Designing a nanobody against a bacterial acylphosphatase

The target was an acylphosphatase from Saccharospirillaceae, or possibly one domain of it. The site lay where a helix runs beside the edge of a β-sheet, offering exposed backbone along with nonpolar and charged side chains.

Target sequence: MLCMKAWVYGKVQGVGYRMYCRKRARELGVAGYAQNLPDGRVEVLMYGEEDALSAMIDSLHEGPRFSQVLGVDVERVSTGETPPQGFMTG

Starting nanobody: QVQLQESGGGLVQAGGSLRLSCAASGGNRVIAHMAWFRQAPGKAREFAAGINAFNGRTDYEDSVKGRFTISRDNAKNTMYLQMNSLKPEDTAVYYCAAGNRYFGSVRLPESEYKYWGKGTQVTVSS

Predicted starting complex, target first:
């Protein structure tokens, strides 16, 4: 199990992006969250197996209809004490 | 900082094979794209092969397609270039390059590869 954080930039707010992330995370068994940032990016926390996280990151770049993803920045992060349960949108 | 270290270069006769390795270490950034560039004497550095770390897709410059194979071991954060049927025109310094921003493509503009190794010499004799 790995924990990663991603920042998605482009036309990614107000286009159903966070619900797209929740749907894909559910399909892949990835826990975490997707959250709009004040600067227009979407922050995504992802906890899961390596192959699932790789597929999730590829999906983050694809995005839903009407989005335009210009890139995804990804870092490894610590999970802290308790891994997230499920995938939330904030 | 991400650091890249190439190994596996050397002298080989035409028709021979070499396997280059590129180990990535340091930092907490996730490497999203990796590539091999090469620079022959007196020429500009050029893309040779690339790999998308998240979907595994690869791309090759036409002159090496079918002879070179790029691969990656995600667990070790290490990239390889298997070079077969080597020709004298493959003589070059081979550079490992990596980018941390994911674009969904395989080959990126050279400026998007933020991290570079020092290079390893490959010399193919007649």
């Amino acid at each position: 199990m790995l924990c990663m954080k991603a920042w998605v930039y482009g036309k990614v707010q107000g286009v159903g992006y966070r619900m797209y992330c929740r749907k894909r995370a559910r399909e892949l068994g990835v826990a975490g969250y997707a959250q709009n940032l004040p600067d227009g990016r979407v922050e995504v926390l992802m906890y899961g197996e390596e192959d699932a996280l790789s597929a999730m990151i590829d999906s983050l770049h694809e995005g839903p209809r009407f989005s335009q993803v210009l890139g995804v920045d990804v870092e490894r992060v610590s999970t802290g004490e308790t891994p997230p349960q499920g995938f939330m949108t904030g | 900082q991400v650091q890249l270290q190439e190994s596996g270069g050397g002298l080989v006769q035409a028709g021979g094979s070499l396997r280059l390795s590129c180990a990535a270490s340091g930092g907490n950034r996730v490497i999203a794209h990796m590539a091999w560039f090469r620079q022959a004497p007196g020429k500009a550095r050029e893309f040779a092969a690339g790999i998308n770390a998240f979907n595994g897709r690869t791309d090759y410059e036409d002159s090496v397609k079918g002879r070179f194979t790029i691969s990656r071991d995600n667990a070790k954060n290490t990239m390889y270039l298997q070079m077969n049927s080597l020709k004298p025109e493959d003589t070059a310094v081979y550079y490992c390059a990596a980018g941390n921003r994911y674009f969904g493509s395989v080959r990126l503009p050279e400026s998007e590869y933020k991290y570079w190794g020092k290079g390893t010499q490959v010399t193919v004799s007649s």

Residues are numbered sequentially along each chain, without an antibody numbering scheme. All structures and binding changes here were computed predictions, not measurements. Each step mutated the best nanobody so far, called the reference, and was compared with it.

Step 1. R101V+Y102S changed two CDR3 residues. Arg101 had formed a salt bridge with target Asp73, hydrogen-bonded to Tyr9 and lain against Gly71. Tyr102 had rested on target Ile57, Asp58, His61 and Val72, hydrogen-bonding to Asp58 and pairing backbones with Val72. The pair was expected to reduce affinity sharply. No reliable pose emerged, plausibly because the small replacements gave up both charge and contact area.

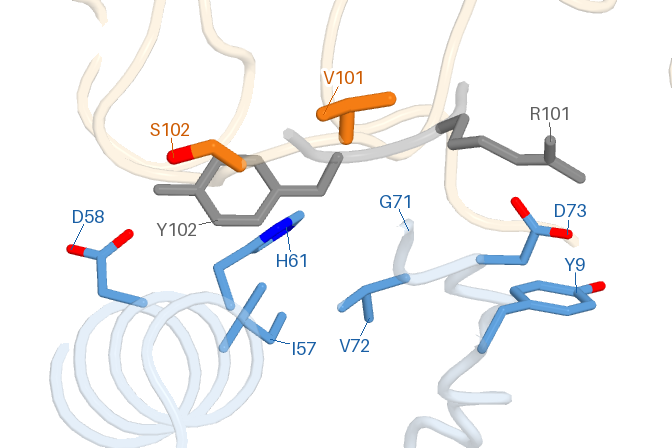
R101V+Y102S, with old side chains gray, new ones orange and target residues, including Tyr9, Asp58, His61 and Asp73, blue. Throughout, dashed lines are the polar contacts of just the one model drawn; the discussion ignores those that don't recur across predictions.

Step 2. G27A+R101Y altered CDR1 Gly27, which had no steady target contact, and Arg101, the partner of target Asp73. A large reduction in affinity was expected, and the binding mode was uncertain. Tyrosine supplies bulk without positive charge, which may have mattered, though Ala27 could also have contributed.

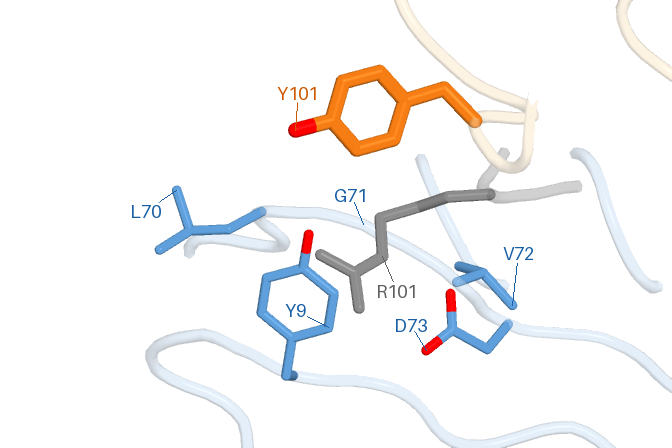
R101Y laid onto the earlier pose, near target Tyr9, Gly71 and Asp73.

Step 3. V106T replaced a CDR3 valine that made no lasting contact with the target. It was expected to enhance affinity greatly and entered the reference. Thr106 made no lasting contact either, so the contacts did not explain the gain; a polar group of similar size may have suited the loop.

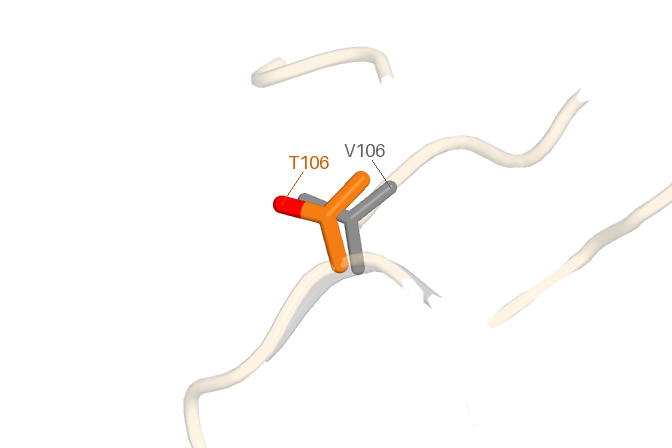
V106T, with no target residue close enough to draw.

Step 4. N55R lengthened a CDR2 residue that had only brushed target Asp58. The mutation was expected to reduce affinity substantially. Yet Arg55 lay against Asp58 and formed a salt bridge with it, so the contacts offered no explanation. Crowding of positive charge with the binder's Arg57 was one possibility.

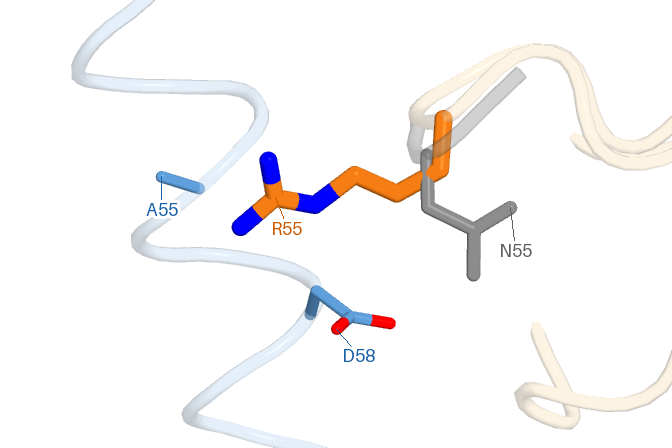
N55R beside target Ala55 and Asp58.

Step 5. F54H+F103G replaced CDR2 Phe54, which had lain against Ser54 and Ile57 of the target helix, and CDR3 Phe103, whose backbone hydrogen-bonded to target His61. Much reduced affinity was expected, with no dependable pose. Histidine may have been too polar for Ile57, or glycine may have loosened CDR3.

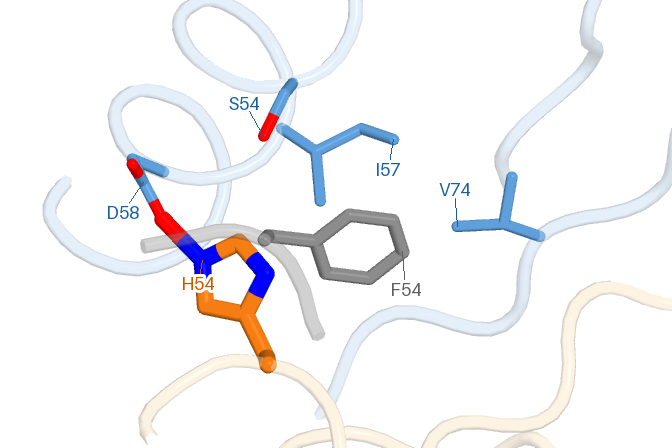
F54H near target Ser54, Ile57, Asp58 and Val74.

Step 6. R29V removed a CDR1 arginine that, in this reference, formed a salt bridge with target Glu75. This was expected to reduce affinity. Val29 merely grazed target Val74, and the lost charge pairing was the likely cost.

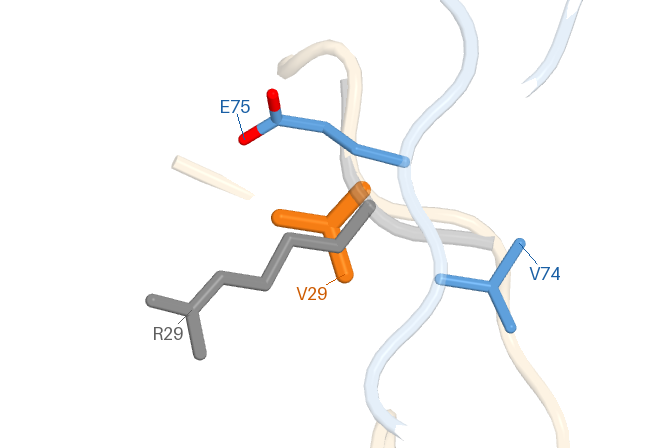
R29V beside target Val74 and Glu75.

Step 7. N100G+Y102W changed CDR3 Asn100, which lightly touched target Val72, Asp73 and Val74, and Tyr102, seated between the helix and that strand. The variant was expected to reduce affinity severely and could not be placed with confidence. Tryptophan is larger and lacks the hydroxyl suited to target Asp58, while glycine may have made the loop too flexible.

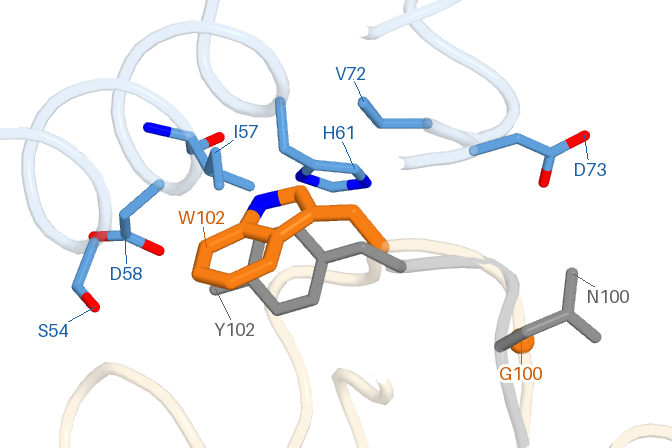
N100G+Y102W laid onto the earlier pose, near target Ile57, Asp58, His61 and Val72.

Step 8. P109S+E112Q altered two CDR3 residues without steady target contacts. Together they were expected to enhance affinity strongly, and both were carried forward. Neither new residue engaged the target. Freeing the backbone from proline or removing a negative charge near an acidic site might have helped, but the two could not be separated.

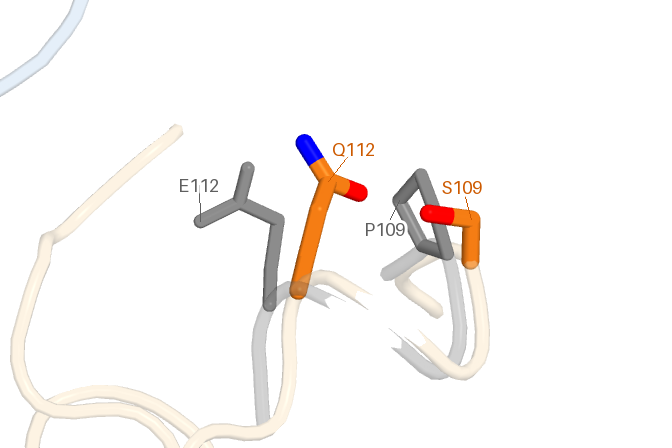
P109S+E112Q, with no target residue near enough to show.

Step 9. V30M+F54L changed CDR1 Val30, which nestled against target Met4, Val74, Glu75 and Arg76 and paired backbones with Val74, along with Phe54 on the target helix. A steep reduction in affinity was expected, and no credible pose was found. Both replacements were nonpolar, suggesting that shape mattered at one or both positions.

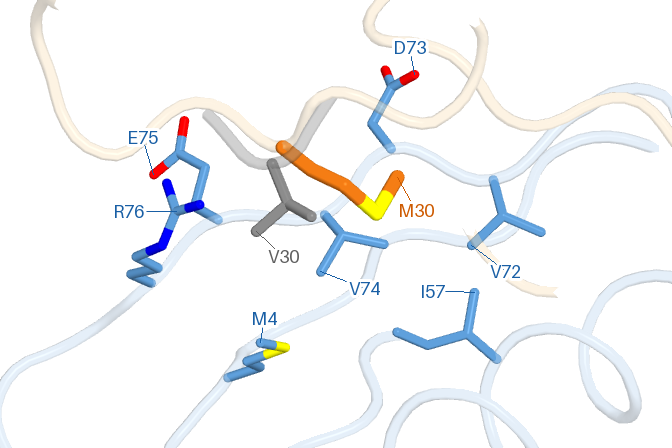
V30M laid onto the earlier pose, near target Met4, Val74, Glu75 and Arg76.

Step 10. R101T+G104A replaced Arg101, still bridged to target Asp73, and CDR3 Gly104, which just reached target His61. These mutations were expected to reduce affinity markedly. The pose was unresolved; threonine could not supply the salt bridge, and alanine may have restricted a turn.

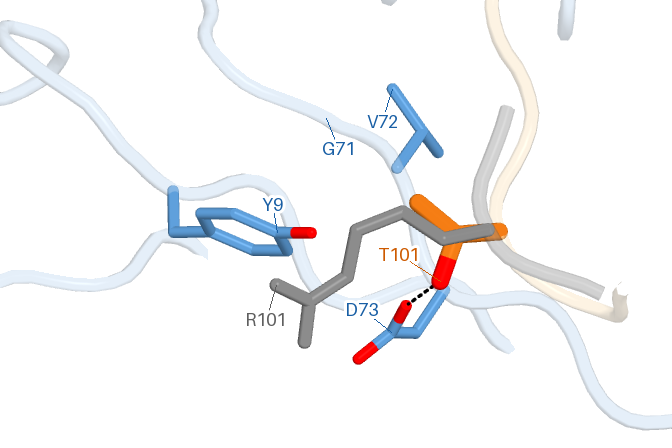
R101T near target Tyr9, Gly71, Val72 and Asp73.

Step 11. N55R+R57S changed Asn55, still in faint contact with target Asp58, and the binder's Arg57, which had no steady target partner. The combination was expected to enhance affinity and became the reference. Arg55 formed a salt bridge with Asp58, while Ser57 stayed clear of the target. The contrast with step 4 suggested that Arg55 helped once the nearby positive charge was gone, although the reference had also gained P109S+E112Q in between.

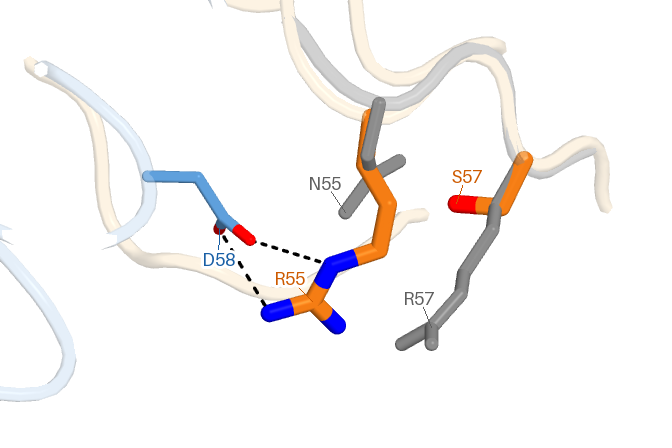
N55R+R57S with target Asp58.

Step 12. N100R+F103Q replaced Asn100, which skimmed target Val72 and Asp73, and Phe103, with its backbone bond to target His61. They were expected to reduce affinity heavily, and no trustworthy complex was modelled. Arginine may have crowded the strand edge, or the loop may have needed a nonpolar residue at 103.

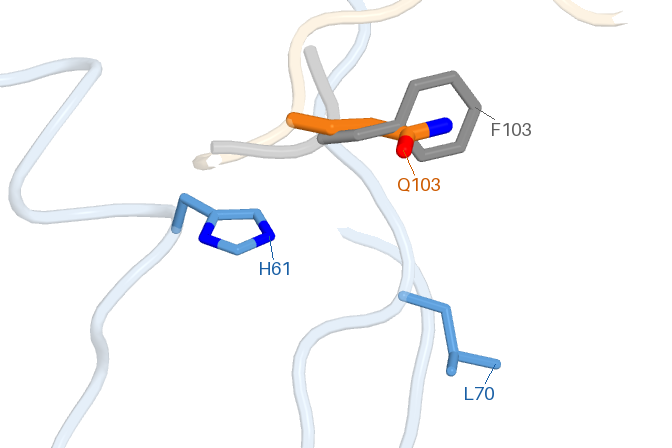
F103Q laid onto the earlier pose, near target His61 and Leu70.

Step 13. R29D+R101Q removed two arginines: Arg29, now making a backbone hydrogen bond to target Arg76, and Arg101, paired with target Asp73. The expected reduction in affinity was large, with no settled pose. Glutamine lacks the charge to match Asp73, and Asp29 may have been repelled by target Glu75.

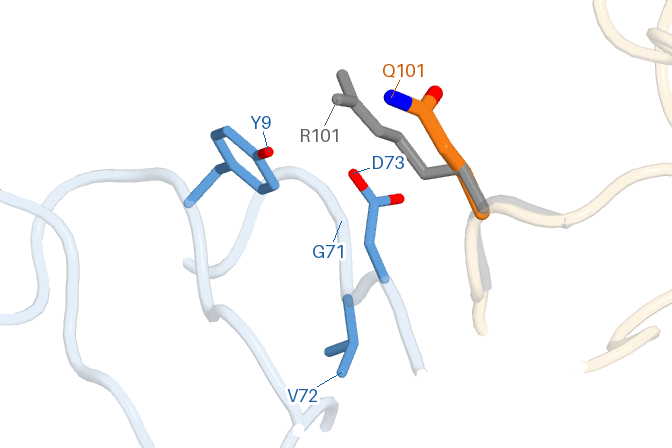
R101Q laid onto the earlier pose, near target Tyr9, Gly71 and Asp73.

Step 14. R55G+G104K exchanged Arg55, the partner of target Asp58, and Gly104, at the fringe of target His61. This was expected to reduce affinity considerably. No convincing pose remained, suggesting that a lysine in CDR3 could not replace the CDR2 salt bridge or was itself disruptive.

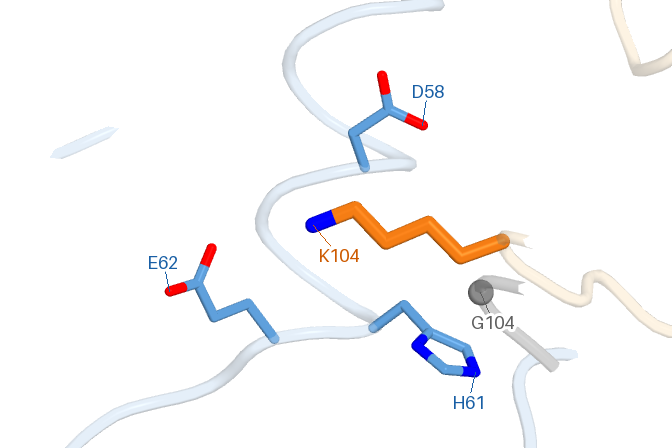
G104K near target Asp58, His61 and Glu62.

Step 15. F54Q replaced the ring resting on target Ser54 and Ile57. On its own, it was expected to reduce affinity greatly. Gln54 made a backbone hydrogen bond to target Ser54, but the packing disappeared, as did the bond from binder Arg29 to target Arg76. With steps 5 and 9, this suggested a preference for a broad, nonpolar ring.

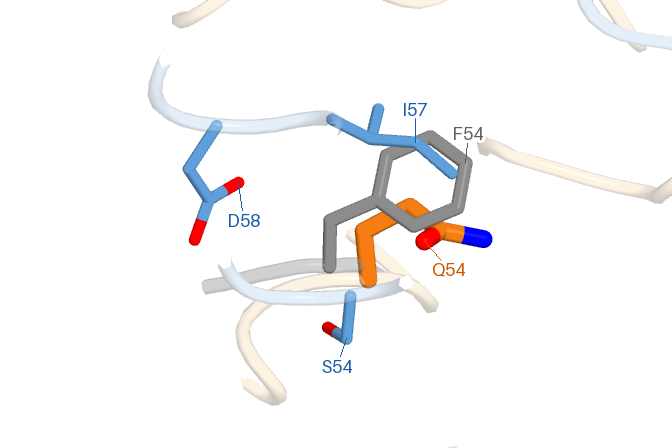
F54Q beside target Ser54, Ile57 and Asp58.

Step 16. V30L+R101Q changed both Val30, backbone-paired with target Val74, and Arg101, bridged to target Asp73. Affinity was expected to be much reduced, and the placement was unreliable. The missing charge could have sufficed, though leucine may also have fitted the strand less well than the compact, β-branched valine.

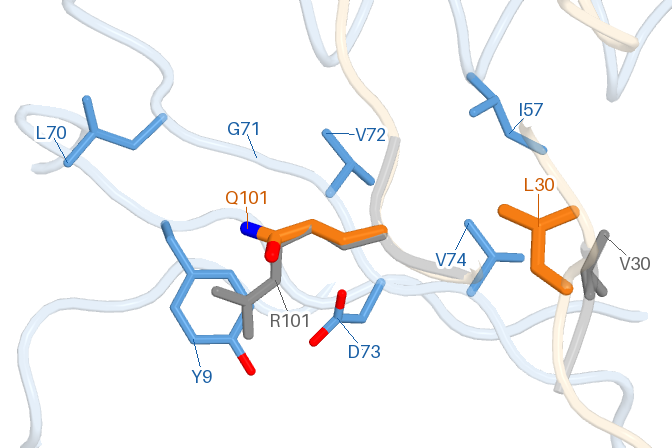
V30L+R101Q laid onto the earlier pose, near target Tyr9, Asp73 and Val74.

Step 17. F103I+G104D altered Phe103, backbone-bonded to target His61, and Gly104, which scarcely met that histidine. The pair was expected to reduce affinity drastically and gave no clear pose. Aspartate may have been unwelcome near target Asp58, or either mutation may have distorted the loop.

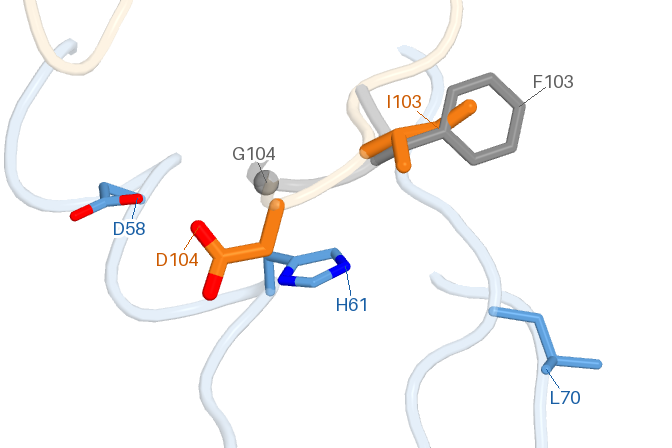
F103I+G104D laid onto the earlier pose, near target Asp58, His61 and Leu70.

Step 18. N28D+F103L changed two residues that bonded through their backbones, CDR1 Asn28 to target Arg76 and Phe103 to target His61. Affinity was expected to stay about the same, and the reference was retained. Asp28 and Leu103 kept those bonds, although binder Arg29 lost its bond to Arg76. The tolerance probably reflected contacts that depended little on these side chains.

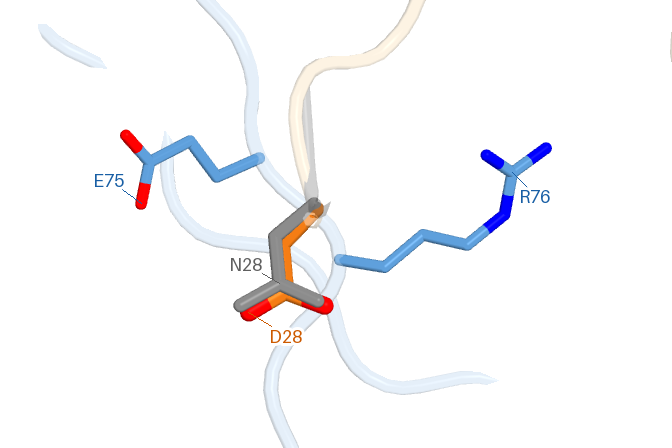
N28D beside target Glu75 and Arg76.

Step 19. R55S shortened the residue bridged to target Asp58. This single mutation was expected to reduce affinity sharply, leaving the pose in doubt. Serine has neither the reach nor the charge of arginine, so the salt bridge appeared important in this background, even though it had not sufficed in step 4.

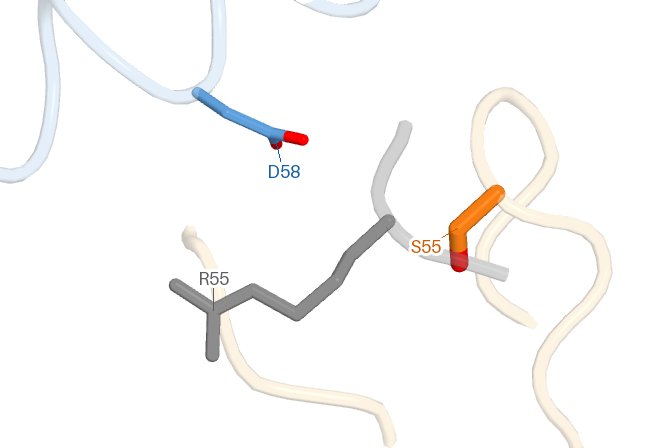
R55S near target Asp58.

The best design came from step 11 and carried N55R+R57S+V106T+P109S+E112Q. It had a confidently modelled interface and was expected to enhance affinity greatly over the starting nanobody.

Final sequence: QVQLQESGGGLVQAGGSLRLSCAASGGNRVIAHMAWFRQAPGKAREFAAGINAFRGSTDYEDSVKGRFTISRDNAKNTMYLQMNSLKPEDTAVYYCAAGNRYFGSTRLSESQYKYWGKGTQVTVSS

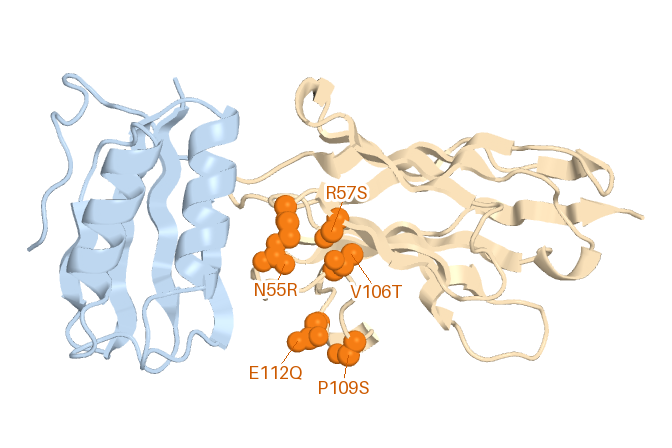
The final complex, with the target pale blue, the binder pale orange and side chains that differ from the start as orange spheres.

The predictions favored a binder that gripped both strand edge and helix. On the strand, they favored compact Val30 against target Val74, backbone bonds from positions 28 and 29 to target Arg76, and arginine over valine at 29, near target Glu75. Arg101 paired with target Asp73, and every variant lacking it fared badly, although it was never mutated alone. On the helix, they favored aromatic Phe54 over target Ile57, and Arg55 against target Asp58 when accompanied by Ser57. Tyr102 spanned both surfaces with its ring, hydroxyl and backbone, while position 103 accepted phenylalanine or leucine by target His61.

Away from the contacts, the predictions favored Thr106 and the Ser109 and Gln112 pair. They argued against a polar residue at 54, against losing the arginines that faced the target's aspartates and, from paired mutations only, against enlarging Val30 or replacing Asn100, Tyr102 or Gly104.